Antibody variants against a bacterial BrnT family toxin

The antibody Fv covered a largely helical surface of a bacterial BrnT family toxin, along with adjoining loops and a little strand. Acidic and aromatic side chains lay side by side across this patch. All structures and outcomes here were predicted by computer, and none was tested in the laboratory.

Target sequence: MGLEKAFQCEITISLGVKEKLLKKHNIEVWEIEEAIYDDPYAFSIAHRDCYFIYGKAFSGRYLLILVRVLSPEETSKLGFKPGTNVIKIITARDMNKKQRKIYNKRRGIN

Starting antibody: VH: QITLKESGPTLVKPTQTLTLTCTVSGFSLTSARVHWIRQPPGKALEWLGVITQSSHAKYNAAFMSRLTITKDNSKNQVVLTMNNMDPVDTATYYCARRVPPFKTPDYWGQGTLVTVSS VL: DIQMTQSPSSLSASVGDRVTITCKASQDINEFLAWYQQKPGKAPKLLIYDASTRFTGVPDRFSGSGYGTDFTFTISSLQPEDIATYFCQQYFDTQLTFGQGTKLEIK

HC and LC mark the antibody's heavy and light chains, with residues numbered sequentially along each chain. Each candidate was built on the reference, the best design so far, and compared with it. The starting antibody was the first reference.

1. The swaps HC R98F and LC F32I together were predicted to destabilize the complex greatly. In CDR-H3, HC Arg98 had formed a salt bridge with target Asp38 and a hydrogen bond to the backbone of target Tyr37, while LC Phe32 in CDR-L1 had only grazed target Pro40. The candidate could not be placed reliably on the toxin. A phenylalanine side chain can make neither of arginine's polar contacts, a plausible cause, although the two swaps were not separated.

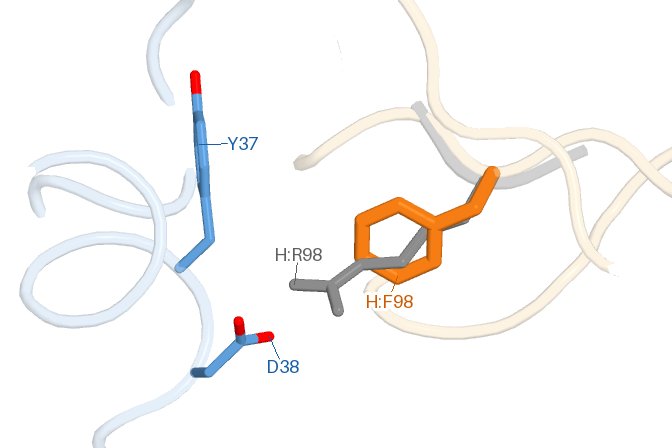
HC R98F is laid onto the earlier design's pose beside target Tyr37 and Asp38, with the old side chain gray, the new one orange and target residues blue. Throughout, dashed lines are the polar contacts of just the one model drawn; the discussion ignores those that don't recur across predictions.

2. With LC T94I in CDR-L3, computed binding went up. Both the old threonine and the new isoleucine rested against target Phe58. Isoleucine keeps threonine's branched shape but replaces its hydroxyl with hydrocarbon, which probably made a better neighbor for the aromatic ring. This candidate became the reference.

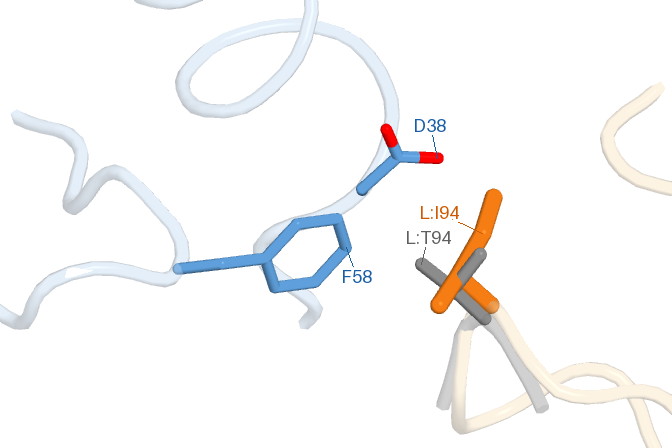
LC T94I is shown with target Asp38 and Phe58.

3. HC P101R in CDR-H3 left computed binding essentially unchanged. Proline had packed against target Gln8, whereas arginine only brushed it. That packing therefore seemed to contribute little, and the added charge found no steady partner. The swap was not kept.

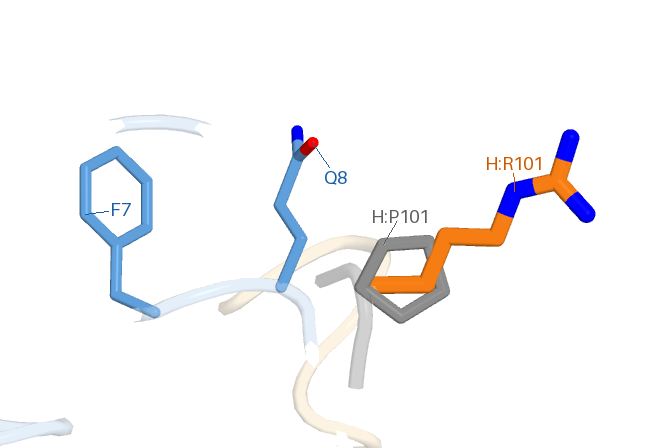
HC P101R is shown beside target Phe7 and Gln8.

4. LC F92D was computed to be highly unfavorable. The phenylalanine, in CDR-L3, had lain against target Pro40 and Tyr41, and with aspartate no dependable bound arrangement emerged. Those two rings offer a mostly nonpolar surface, which presumably suited an aromatic partner far better than a small, strongly hydrated carboxylate. LC Phe92 stayed.

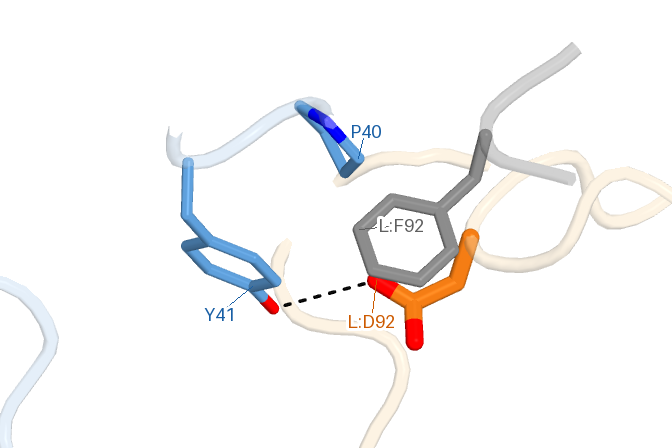
LC F92D appears with target Pro40 and Tyr41.

5. Combining HC K58R with LC N30K was predicted to stabilize the complex. In CDR-H2, arginine preserved the lysine's salt bridge to target Glu34 and its packing against target Phe58, and its flat guanidinium group may have suited that acidic and aromatic pair better. In CDR-L1, LC Asn30 had scarcely reached target Pro40 and Tyr41, but the longer lysine donated a hydrogen bond to the backbone of that proline. Either swap could have supplied the gain, and both entered the reference.

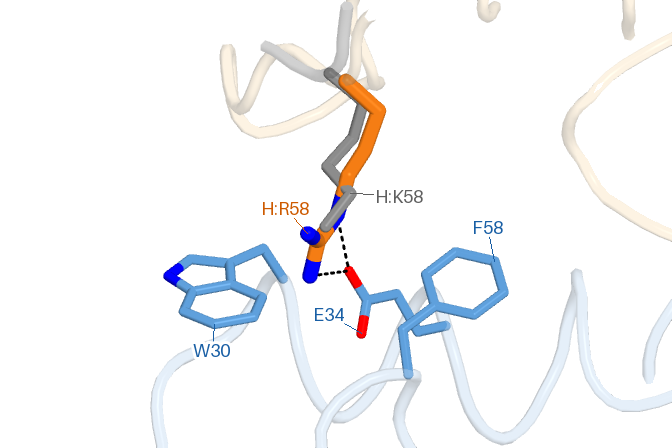
HC K58R is shown among target Trp30, Glu34 and Phe58.

6. Computed binding went down sharply with HC P100R and HC K103L, both in CDR-H3. HC Pro100 had nestled against target Gln8, Cys9, Glu10 and Tyr37, and HC Lys103 had leaned on target Phe7. The new complex was too uncertain for its contacts to be read. Losing a compact, rigid proline may have disturbed the loop, but losing the lysine could also have mattered. Neither swap was kept.

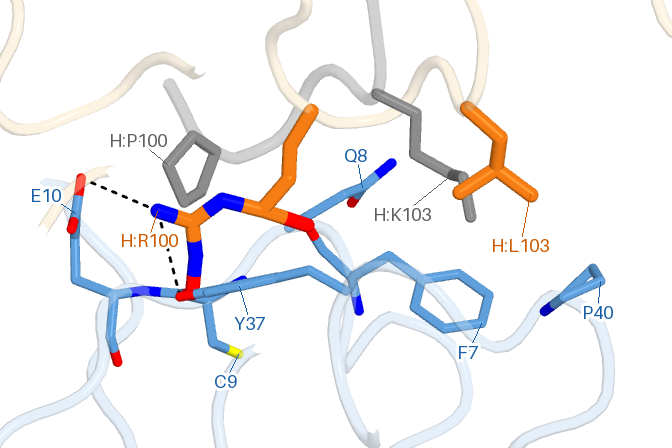
HC P100R and HC K103L appear with target Phe7, Gln8, Cys9, Glu10, Tyr37 and Pro40.

7. HC T52S in CDR-H2 was computed to be favorable. Serine, like threonine, hydrogen-bonded to target Glu33, so the local contact did not explain the gain. Elsewhere, HC Arg98 gained packing against target Tyr37, and LC Ile94 against target Asp38. Removing a methyl group while retaining the hydroxyl perhaps let the antibody settle closer. The swap joined the reference.

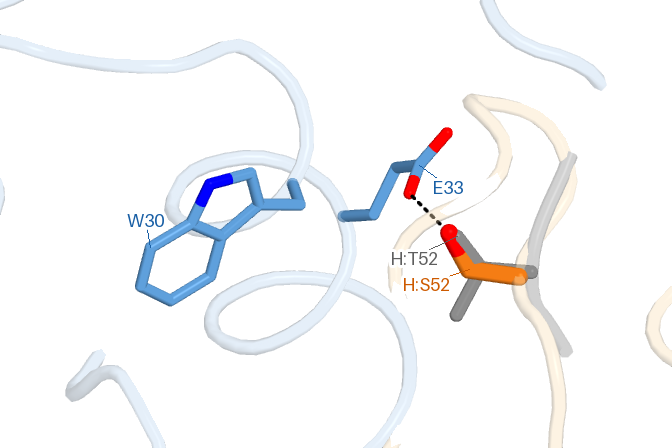
HC T52S is shown next to target Trp30 and Glu33.

8. With HC S31F in CDR-H1, computed binding went down. Serine had hydrogen-bonded to target Glu10, while phenylalanine instead lay against target Glu10 and Phe80. The added packing apparently did not compensate for giving a carboxylate a nonpolar neighbor in place of a hydrogen bond donor. The reference kept its serine.

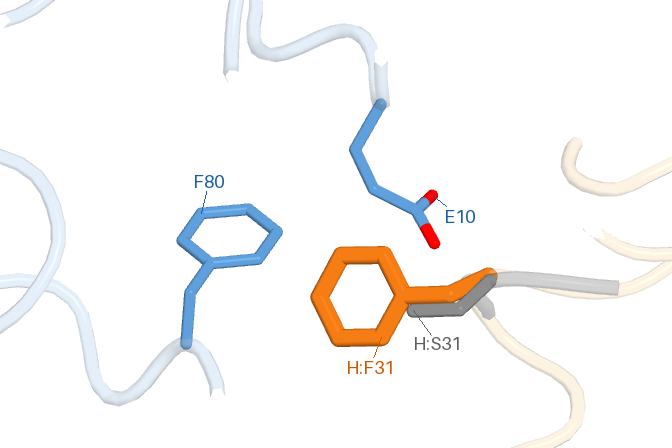
HC S31F appears beside target Glu10 and Phe80.

9. The pair HC R33I and LC K30R was predicted to destabilize the complex severely. HC Arg33 in CDR-H1 had formed a salt bridge with target Asp38, but isoleucine made no lasting contact. LC Arg30 behaved like the lysine, bonding to the backbone of target Pro40 and resting on target Tyr41. Despite some new packing elsewhere, HC Ser31 and HC Ser52 lost their hydrogen bonds to the toxin. The missing salt bridge seemed the likelier cause, though it was not isolated, and both swaps were dropped.

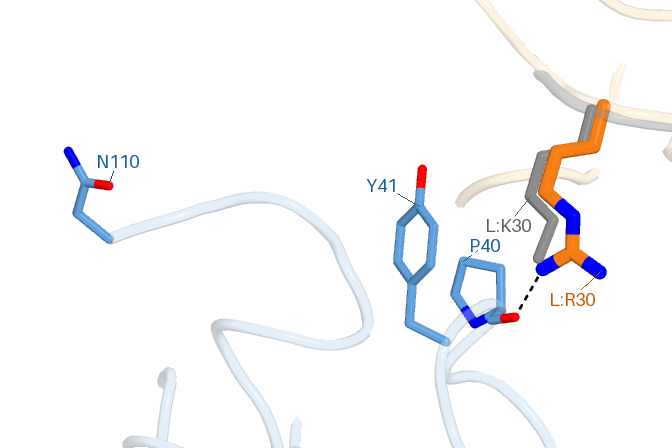
LC K30R is shown with target Pro40, Tyr41 and Asn110.

10. HC G26S together with HC S52I was computed to be very unfavorable. The backbone of HC Gly26 in CDR-H1 had hydrogen-bonded to target Lys81, and its replacement held no consistent contact. HC Ile52 packed against target Trp30 and Glu33 but lacked the hydroxyl that had bonded to the glutamate. Each swap thus removed a polar contact, and either loss could have been costly. The reference stood.

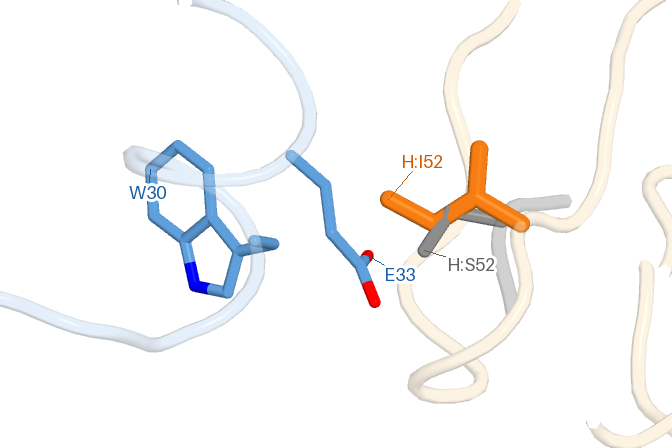
HC S52I appears next to target Trp30 and Glu33.

11. HC R98Y sent computed binding steeply down. Arginine had paired with target Asp38 while both packing against target Tyr37 and bonding to its backbone. Tyrosine merely skimmed target Phe7 and Tyr37, and HC Lys103 also lost a hydrogen bond to the backbone of target Tyr37. A neutral ring, even with a hydroxyl, seemed a poor substitute for a flexible cation, and the swap was discarded.

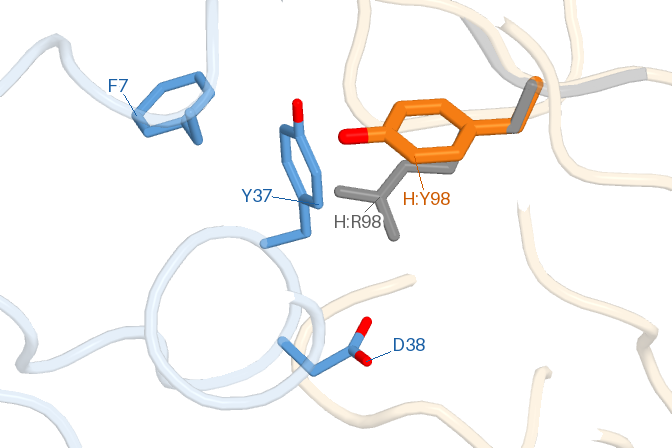
HC R98Y is shown with target Phe7, Tyr37 and Asp38.

12. At the same position, HC R98H was predicted to destabilize the complex greatly. Histidine, shorter and mostly uncharged at neutral pH, retained none of arginine's contacts with target Tyr37 and Asp38. HC Pro101 gained packing against target Cys9, but HC Ser31 and HC Ser52 lost their bonds to target Glu10 and Glu33, respectively. This suggested that the arginine helped seat the other heavy-chain loops, and it remained in the reference.

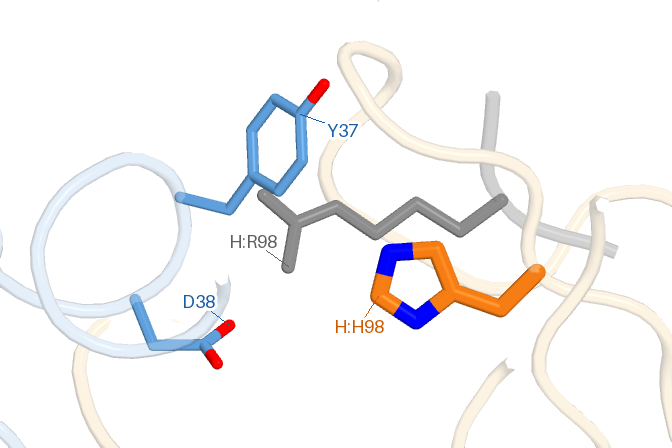
HC R98H appears beside target Tyr37 and Asp38.

13. For HC P101Y with LC K30Y, computed binding went far down. HC Tyr101 maintained the packing against target Gln8 and added a backbone-to-backbone hydrogen bond with target Phe7, but neighboring HC Pro100 came away from target Gln8, Cys9 and Glu10. LC Tyr30 still lay against target Tyr41, without the lysine's bond to the backbone of target Pro40. A shifted CDR-H3, the lost light-chain bond or both could have been responsible. Neither swap was carried forward.

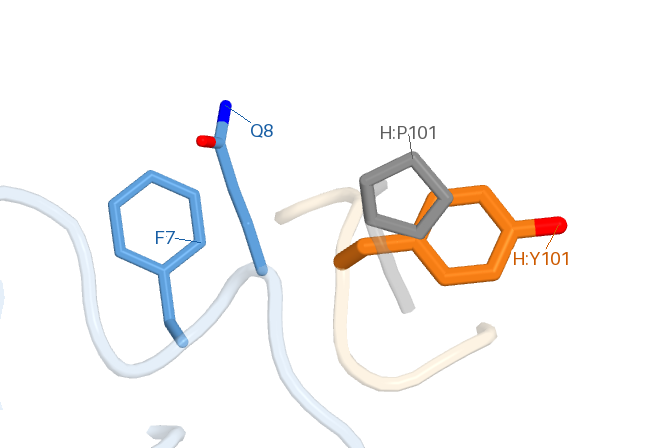
HC P101Y is shown beside target Phe7 and Gln8.

14. The candidate carrying HC S52R and HC R98Y was computed to be strongly unfavorable. The original side chains had engaged target Glu33, Tyr37 and Asp38, and no trustworthy placement was found after the swaps. Since HC R98Y had already been very damaging alone, this result said little about whether HC position 52 could accommodate arginine. The reference was unchanged.

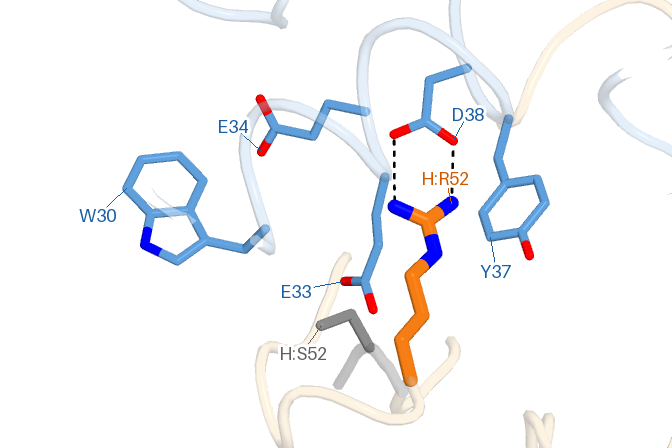
HC S52R appears among target Trp30, Glu33, Glu34, Tyr37 and Asp38.

15. With HC R98N, computed binding went down by a wide margin. Asparagine found no stable partner where arginine had held target Tyr37 and Asp38. Although HC Pro101 gained contact with target Cys9, HC Ser31 lost its bond to target Glu10, and HC Ser54 lost both its packing against target Val29 and its backbone bond to target Glu33. Polarity without arginine's reach and charge appeared insufficient, and the swap was not kept.

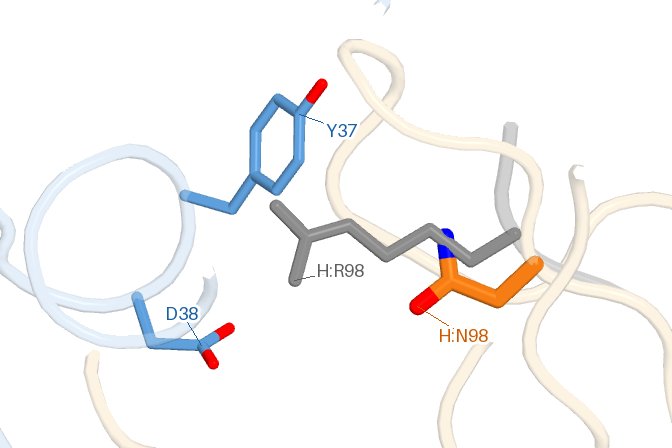
HC R98N is shown with target Tyr37 and Asp38.

16. Pairing HC R33H with HC P100R was predicted to destabilize the complex heavily. HC Arg100 preserved the proline's packing, extended it to target Phe7, formed a salt bridge with target Glu10 and hydrogen-bonded to target Tyr37 and the backbone of target Cys9. HC His33, however, only grazed target Tyr37, and the salt bridge to target Asp38 was gone. HC Ser31 and HC Ser54 also lost contacts. The effects of the swaps could not be separated, but richer contacts at one position did not ensure better predicted binding. Both were dropped.

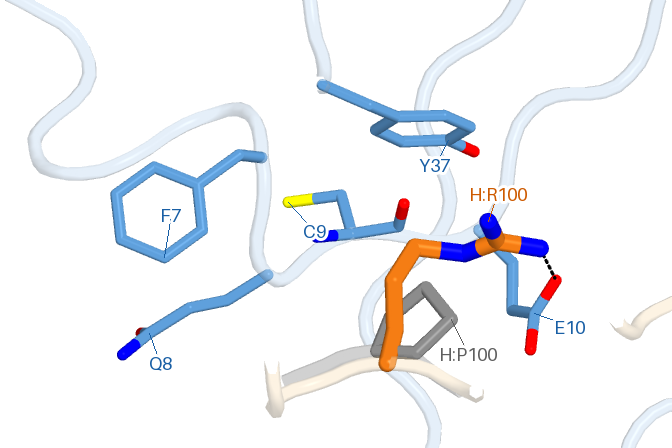
HC P100R appears with target Phe7, Gln8, Cys9, Glu10 and Tyr37.

The best design overall was candidate 7, which carried HC T52S, HC K58R, LC N30K and LC T94I. Its computed binding was far above that of the starting antibody, and its interface was predicted with confidence.

Final antibody: VH: QITLKESGPTLVKPTQTLTLTCTVSGFSLTSARVHWIRQPPGKALEWLGVISQSSHARYNAAFMSRLTITKDNSKNQVVLTMNNMDPVDTATYYCARRVPPFKTPDYWGQGTLVTVSS VL: DIQMTQSPSSLSASVGDRVTITCKASQDIKEFLAWYQQKPGKAPKLLIYDASTRFTGVPDRFSGSGYGTDFTFTISSLQPEDIATYFCQQYFDIQLTFGQGTKLEIK

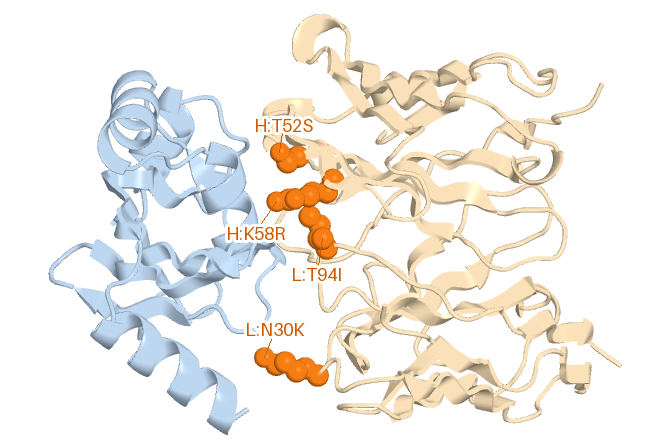
The whole final complex is shown with the target pale blue, the antibody pale orange and the side chains that differ from the start as orange spheres.

Against this toxin, the predictions favored long, positively charged side chains facing the acidic helix: HC Arg98 and HC Arg33 at target Asp38, and HC Arg58 at target Glu34. The evidence was firmest for HC Arg98, where tyrosine, histidine and asparagine were each very costly alone. Small hydroxyl groups suited the other acids, with HC Ser31 at target Glu10 and HC Ser52, alongside the unvaried HC Ser54, at target Glu33.

On the toxin's loops, the predictions favored nonpolar partners: aromatic LC Phe92 against target Pro40 and Tyr41, and branched LC Ile94 against target Phe58. Compact HC Pro100 and the hydrogen bond donor LC Lys30 also belonged to the preferred interface, although those positions were varied only in paired swaps. The changes to avoid were removing the positive charges around target Asp38, replacing hydrogen-bonding serines with bulky nonpolar residues, and putting an acid in place of LC Phe92.